# Designing a minibinder for a cyanobacterial response regulatory domain

The target is a response regulatory domain-containing protein from Cyanobacteriota, and the sequence shown may be just one domain of it.

Target sequence: MIDKLLSSNRETQAKFGAVSPTGSSRKRILIVEDNSLNRLMLEDYLGFCGYQVLSLPTADKFFEEIARFQPDLILLDLKLPGIDGYTLLEQLKAKPNLQHIPVIIVSAFAFRMDRQRAFNLGACRYFIKPVDLTELKTAIYDQLSHELKD

The binder is a 73-residue minibinder that presents two helices to it.

Starting design: MEEDEEDLEEEVEFSLRFFRLVMKRIERTRKRNERLDPEFRRQMDQYIKWAKRFLARAMARLEKRKKKKKKKQ

Predicted complex (target, then binder):
Amino acid sequence: MIDKLLSSNRETQAKFGAVSPTGSSRKRILIVEDNSLNRLMLEDYLGFCGYQVLSLPTADKFFEEIARFQPDLILLDLKLPGIDGYTLLEQLKAKPNLQHIPVIIVSAFAFRMDRQRAFNLGACRYFIKPVDLTELKTAIYDQLSHELKD
Amino acid sequence: MEEDEEDLEEEVEFSLRFFRLVMKRIERTRKRNERLDPEFRRQMDQYIKWAKRFLARAMARLEKRKKKKKKKQ
Repeated sequence: MIDKLLSSNRETQAKFGAVSPTGSSRKRILIVEDNSLNRLMLEDYLGFCGYQVLSLPTADKFFEEIARFQPDLILLDLKLPGIDGYTLLEQLKAKPNLQHIPVIIVSAFAFRMDRQRAFNLGACRYFIKPVDLTELKTAIYDQLSHELKD
Repeated sequence: MEEDEEDLEEEVEFSLRFFRLVMKRIERTRKRNERLDPEFRRQMDQYIKWAKRFLARAMARLEKRKKKKKKKQ
């Protein structure tokens, strides 16, 4: 059932295309989140905010989808099936052509050491679940605006 | 920089429109699925509850700003 709602989001985004109402390209957000309800909530909200959104339930095709989708920002869960999210962040930031993409962590892990480790590996923000959507929207906007000038 | 009252009112409007979108998706899903299992119903109730909480937080920020404004007068 939730998978049908996620499929509907992809159809809706295809209808709107890649151009915002102002004529500029919509910013693209890649989400990696294994919980289907959390993934749906993020897709619905960020799509409503005007972003083009692609979400992945696992990291299996993470770098393939980055090459195809060309995300401007990544939301990354640290706990993923098959791979440690810290390892994925480290691999991303080790690639010179991808290291510029801001990564915001959204995680159930609340310990200070988890956050410090993520920042040391190059994450720009860290949110503890359940996430405040208004704070997330602001953080995304801030990160995307900062990229315009360096 | 503190958000002014008009910005917070706009956020409440935005949150309300998002909540209406969530309710519309749930209603459409209900029409397509003649039979909802208890787990799917529980997940949809969680989604509604989460969307309501988002709206309630936006309203609370606006009420807090109004109290601050009265205190300064």

The target's site spans its N-terminal stretch from M1 to N9, the helix from L37 to C49, and a loop and helix from P130 to T138. Every structure and binding outcome here comes from computation, not measurement. Each step changes the working design, the best so far, and is judged against it.

## Step 1: F40A

Problem: Is F40A likely to be harmful to binding?

Solution: No, likely beneficial, and it enters the working design. In binder helix 2, alanine touches target M1 as phenylalanine did, so the ring seems dispensable. Elsewhere, binder L21 gains target F16, binder R25 trades packing on target D44 for L6, and binder R28 nears the like-charged target K15. These mixed changes offer no clear explanation.

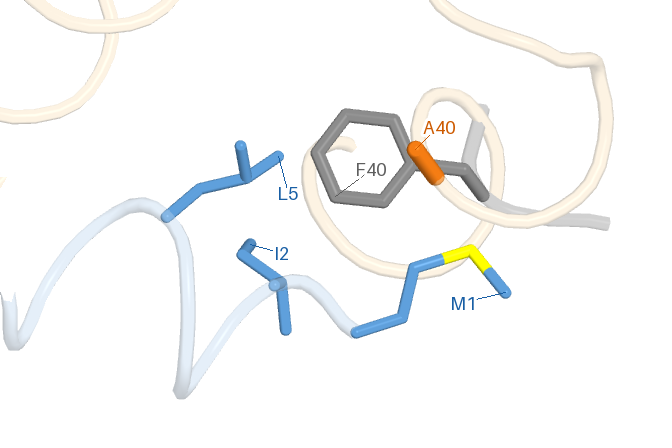
F40A beside target M1, I2 and L5, with the old side chain gray, the new one orange and target residues blue. Here and below, any dashes link polar atoms that lie close in one sampled model; a bond that most other predictions lack is treated as absent in the text.

## Step 2: T29L

Problem: What's the predicted effect of T29L on binding?

Solution: Positive, so we keep it. In binder helix 1, threonine lay against target L5 and L6; leucine meets M1 and L5, plausibly a better hydrophobic match. The pose shifts, the contacts gained in step 1 disappear, and binder R25 hydrogen-bonds to target N9 and the L5 backbone.

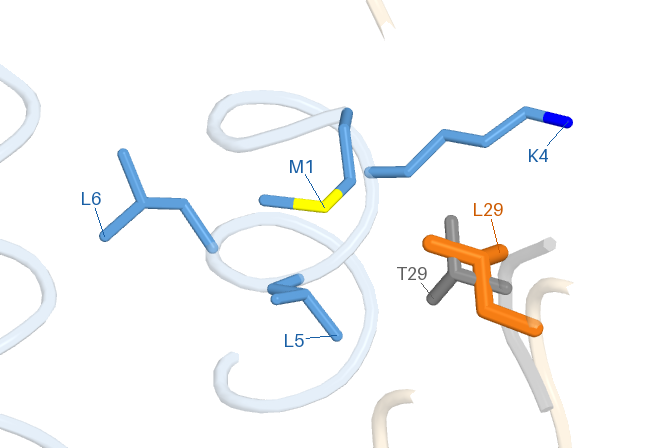
T29L with target M1, K4, L5 and L6.

## Step 3: L21Y+R25Y+Y47K+R57F

Problem: Is L21Y+R25Y+Y47K+R57F expected to be deleterious to binding?

Solution: Yes, severely, and no reliable pose emerges. In the working design, L21 rests on target F48, R25 forms a salt bridge with target D44, Y47 hydrogen-bonds to that same aspartate, and R57 grazes target V131 and D132. Replacing both partners of D44 looks costly, but we cannot single out one change.

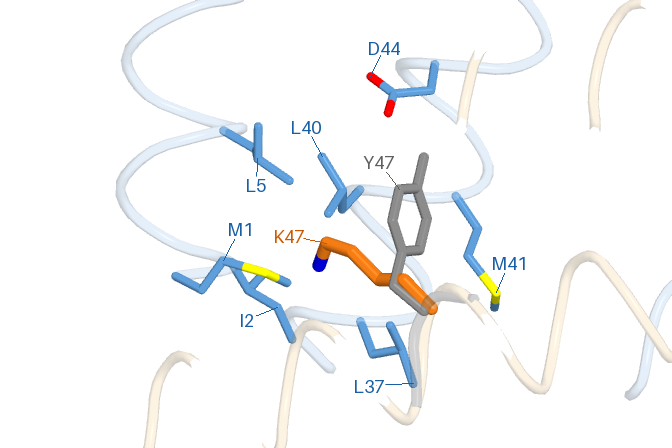
Y47K overlaid on the earlier pose, near target L37, L40, M41 and D44.

## Step 4: Y47H

Problem: Is Y47H alone likely to harm binding?

Solution: Yes, likely very harmful; the model cannot place the binder with confidence. From helix 2, tyrosine lays its ring against target L37, L40 and M41 while its hydroxyl reaches D44. Histidine is shorter and more polar, and probably cannot do both jobs.

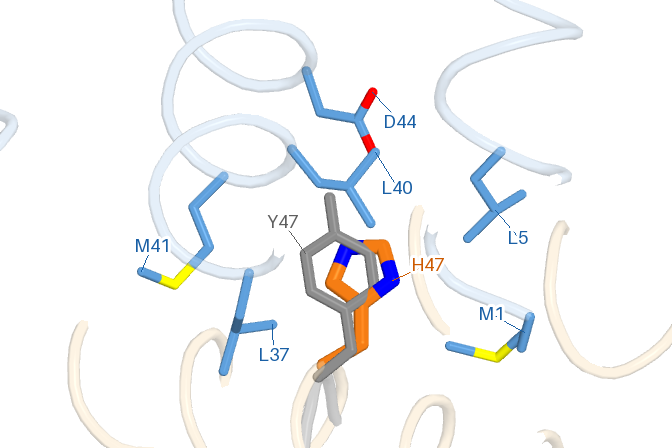
Y47H overlaid on the earlier pose, near target L37, L40, M41 and D44.

## Step 5: F18Y+L21A+A40V+R61K

Problem: What does F18Y+L21A+A40V+R61K do to predicted binding?

Solution: The effect is negative, so we set it aside. Binder Y18 keeps phenylalanine's packing on target Y45 and F48 and hydrogen-bonds to D44. Binder A21 still touches target F48, V40 meets target M1 more fully, and K61 preserves the salt bridge to target D132.

However, the pose shifts. Binder E11 loses target K137, R17 loses target F48, and R25 loses its bond to the target's L5 backbone. Those losses may outweigh the new bond, though no single change can be blamed.

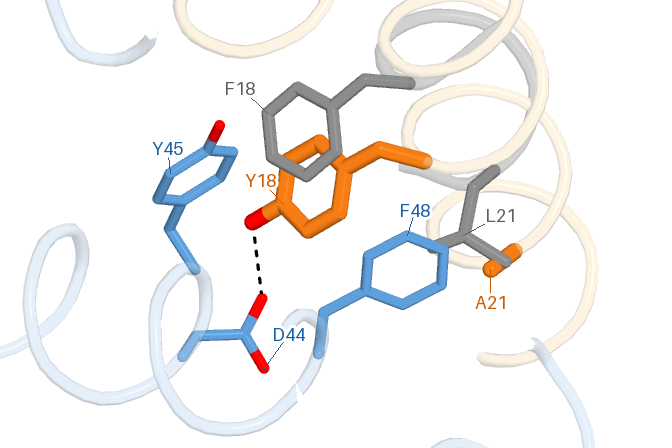
F18Y+L21A with target D44, Y45 and F48.

## Step 6: F54L

Problem: Is F54L deleterious to modelled binding?

Solution: No, it is about neutral, and F54 stays. Leucine in binder helix 2 contacts target Y45 and L133 just as phenylalanine does, suggesting that this spot does not require an aromatic ring.

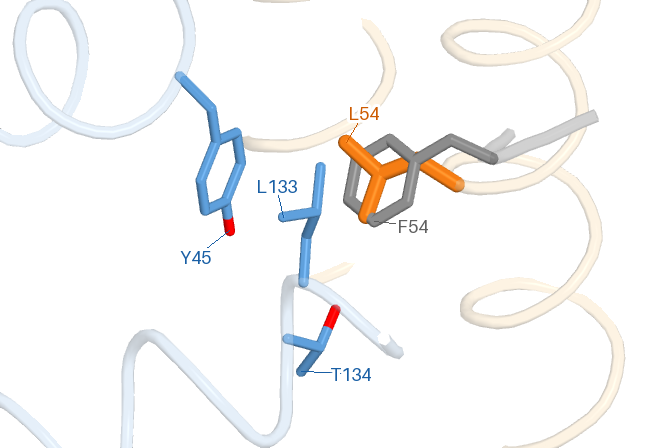
F54L with target Y45, L133 and T134.

## Step 7: E11Y

Problem: Is E11Y likely to hurt binding?

Solution: Yes, likely by a wide margin, with no dependable pose. In binder helix 1, glutamate hydrogen-bonds to target T134 and pairs with K137. Tyrosine removes the charge and adds a bulky ring, and either could be a poor fit at this polar edge.

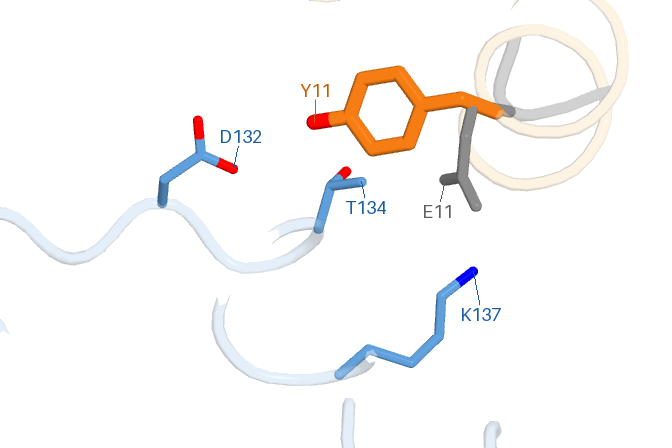
E11Y overlaid on the earlier pose, near target D132, T134 and K137.

## Step 8: R17E

Problem: What's the expected effect of R17E on binding?

Solution: Neutral, so R17 remains. Both side chains lean from binder helix 1 onto target F48, although binder L21 loses that contact in the variant. Since reversing the charge matters so little, the side chain's carbon stem probably supplies the contact.

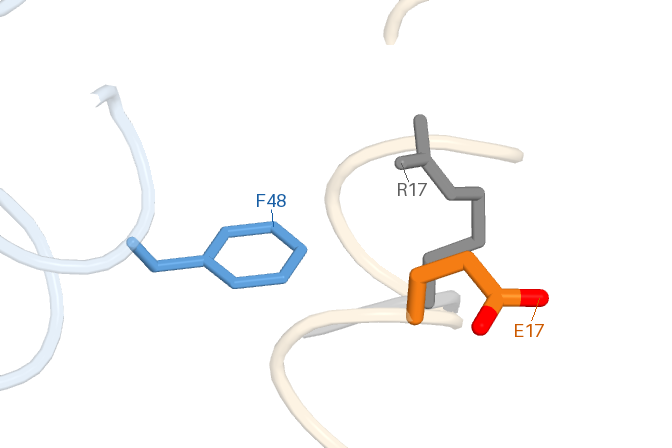
R17E beside target F48.

## Step 9: Q43V

Problem: Is Q43V predicted to be deleterious to binding?

Solution: Yes, strongly. Glutamine in binder helix 2 rests on target I2, whereas valine only brushes L37. The pose moves, binder R25 loses its L5 packing and N9 bond on the target, and binder L29 leaves target M1. Valine may be too short to reach I2, and its branching near the backbone is less favorable in a helix.

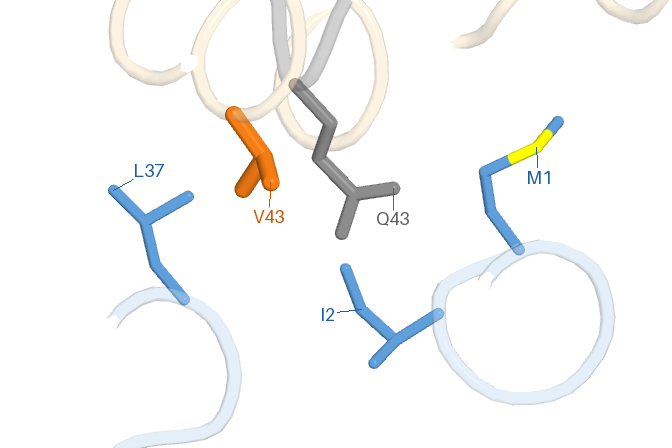
Q43V with target M1, I2 and L37.

## Step 10: W50M

Problem: Is W50M likely to be harmful to binding?

Solution: No, likely beneficial, and we carry it forward. Tryptophan in binder helix 2 touched target M41 and L133; methionine touches L37 and M41. Binder F18 now reaches target M41 too, and binder Y47 adds a hydrogen bond to the target's L40 backbone. A slimmer, flexible side chain may let its neighbors settle closer.

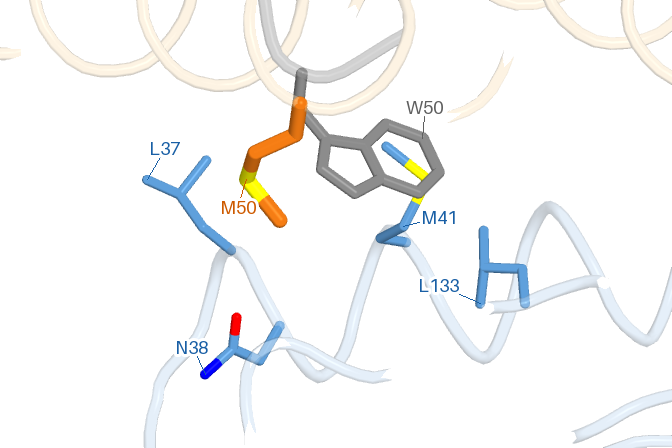
W50M with target L37, N38, M41 and L133.

## Step 11: E11D

Problem: What's the computed effect of E11D on binding?

Solution: Neutral, and E11 is retained. Aspartate still touches target T134 but loses the hydrogen bond to it and the salt bridge to K137, while binder R57 gains a bond to the target's P130 backbone. Glutamate's bonds thus seem expendable, which points to bulk or lost negative charge as the trouble in step 7.

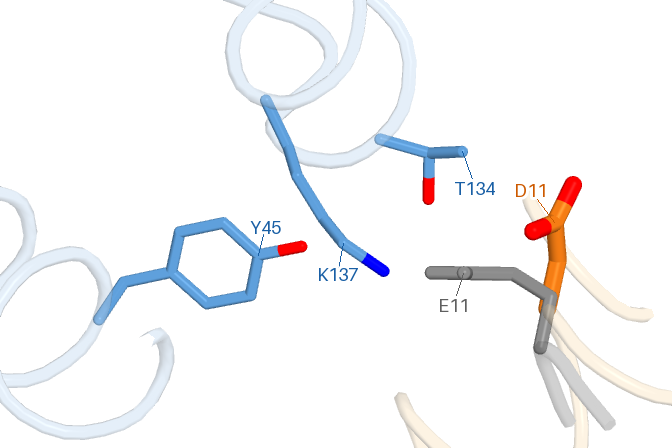
E11D with target Y45, T134 and K137.

## Step 12: L29I+R32L+Y47H+R61K

Problem: Is L29I+R32L+Y47H+R61K deleterious to predicted binding?

Solution: Yes, badly so, and the pose becomes uncertain. In the working design, L29 contacts target M1 and L5, R32 has no stable partner, and R61 pairs with target D132. Y47H already did comparable damage alone, so losing the tyrosine's packing and bonds could account for this result.

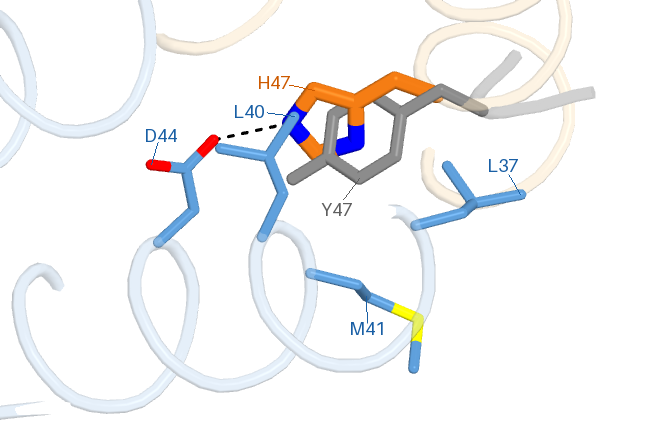
Y47H with target L37, L40, M41 and D44.

## Step 13: L21M

Problem: Is L21M likely to weaken binding?

Solution: No, likely neutral, and we stay with leucine. Methionine offers target F48 a similar hydrophobic contact. Binder R25 loses its bond to target N9, and binder L29 slips off target M1, at little apparent cost.

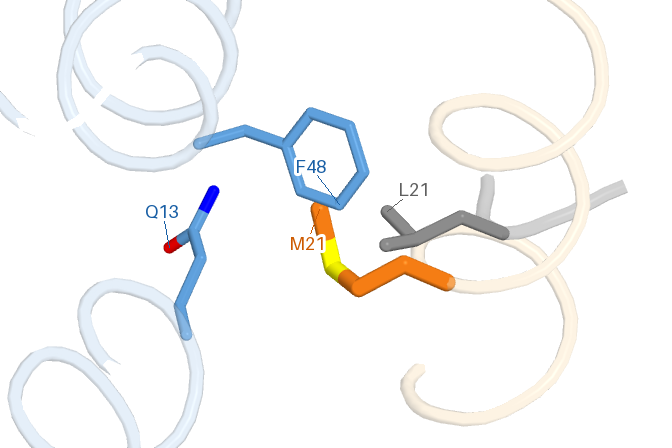
L21M with target Q13 and F48.

## Step 14: R17F+R25Y+R32W+Y47L

Problem: What's the predicted effect of R17F+R25Y+R32W+Y47L on binding?

Solution: Strongly negative, with no trustworthy pose. Rings replace binder R17, beside target F48, and binder R32, which had no lasting contact. As in step 3, R25 and Y47 both go, removing their salt bridge and hydrogen bond to target D44. That is a plausible cause, although the changes are not separated.

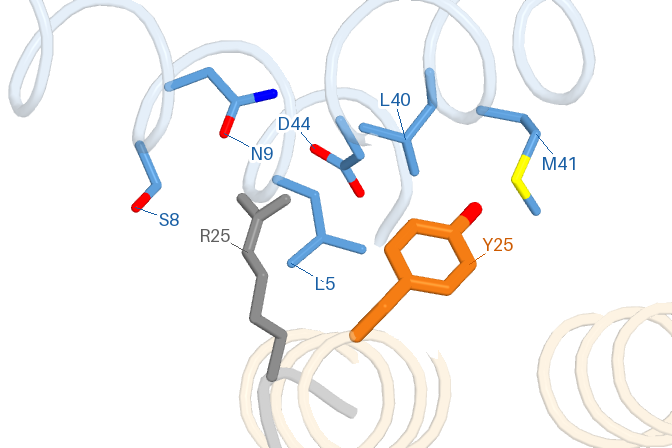
R25Y overlaid on the earlier pose, near target L5, N9 and D44.

## Step 15: F14V

Problem: Is F14V expected to be deleterious to binding?

Solution: Yes, greatly. From binder helix 1, phenylalanine spans target Y45, F48, C49 and K137, while valine reaches only F48. Binder E11 also loses its salt bridge, and binder Y47 its bond to the target's L40 backbone. Valine seems too small to fill this largely hydrophobic patch.

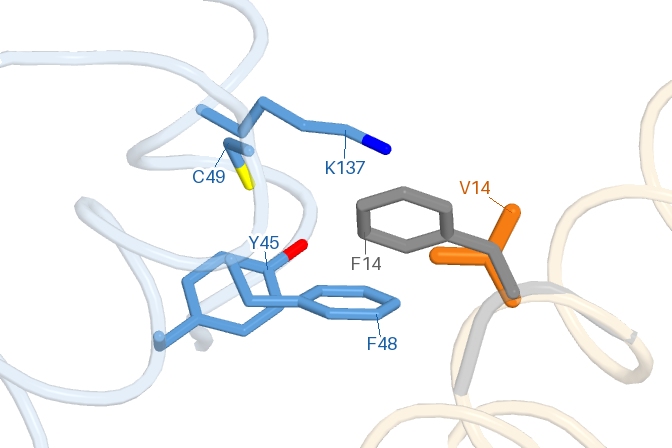
F14V with target Y45, F48, C49 and K137.

## Step 16: E3K+E11D+F54Q+R61K

Problem: Is E3K+E11D+F54Q+R61K likely to be harmful to binding?

Solution: No, likely beneficial, and all four join the working design. Binder Q54 gives up phenylalanine's packing on target Y45 and T134, keeps L133, and hydrogen-bonds to the backbone of V131 and L133. Binder K61 pairs with target E135 as well as D132. K3, in the binder's N-terminal loop, grazes target T134 and T138 where glutamate had no regular contact, and D11 behaves as in step 11.

Binder Y47 also gains a bond to the target's M41 backbone, and R57 settles against target D132. Better polar pairing may explain the gain, but the credit belongs to the set.

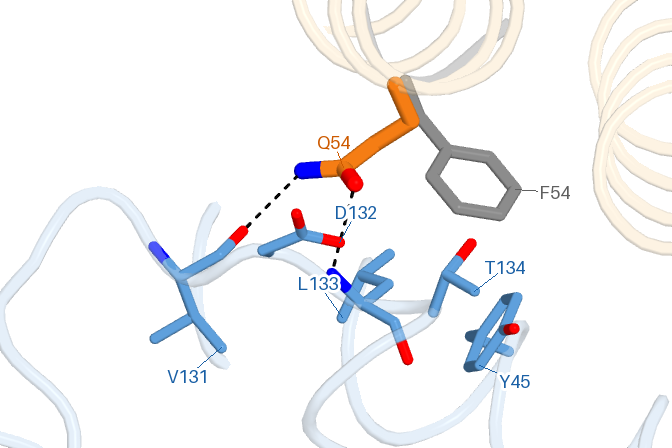
F54Q with target Y45, V131, D132, L133 and T134.

## Step 17: Q43L

Problem: What's the modelled effect of Q43L on binding?

Solution: Neutral, so Q43 stays. Leucine keeps the contact with target I2 and adds L37, while binder R25 loses target L5 and binder L29 loses target M1. Similar losses accompanied valine in step 9, so reach to I2 or fit in the helix more likely separates the two.

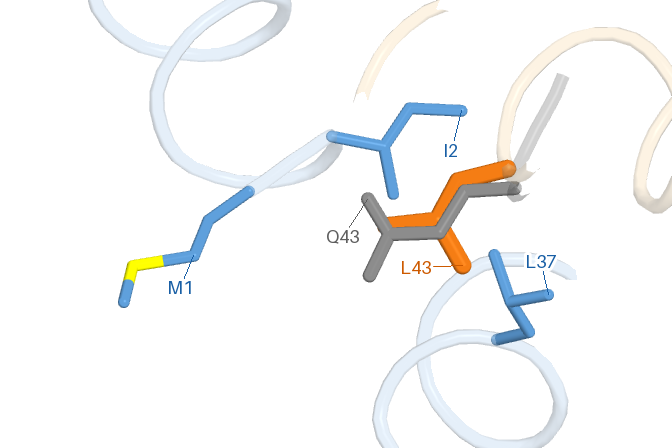
Q43L with target M1, I2 and L37.

## What the target wants

The best design comes from step 16 and carries E3K+E11D+T29L+F40A+W50M+F54Q+R61K. It is predicted to bind far better than the starting design, with a confidently modelled interface.

Final design: MEKDEEDLEEDVEFSLRFFRLVMKRIERLRKRNERLDPEARRQMDQYIKMAKRQLARAMAKLEKRKKKKKKKQ

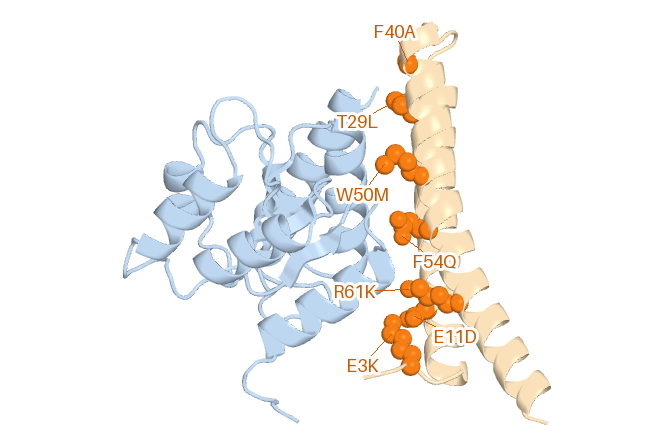
The final complex, with the target pale blue, the binder pale orange and side chains that differ from the start as orange spheres.

The predictions favor two aromatic anchors on the binder: F14 against target Y45, F48 and C49, and Y47 across target L37, L40 and M41 with its hydroxyl on D44. Binder F18 and R25 also contact that central helix, though neither is changed alone. Around them, the models prefer a small residue at binder position 40, leucine at 29 and methionine at 50. Position 43 appears to need the reach of glutamine or leucine.

Toward target V131 to E135, binder Q54 and K61 are favored as part of a set, offering backbone hydrogen bonds and positive charge. Position 11 accepts either acidic residue, 17 either charge, and 21 leucine or methionine. The predictions argue against shrinking F14, replacing Y47, or putting tyrosine at 11 or valine at 43.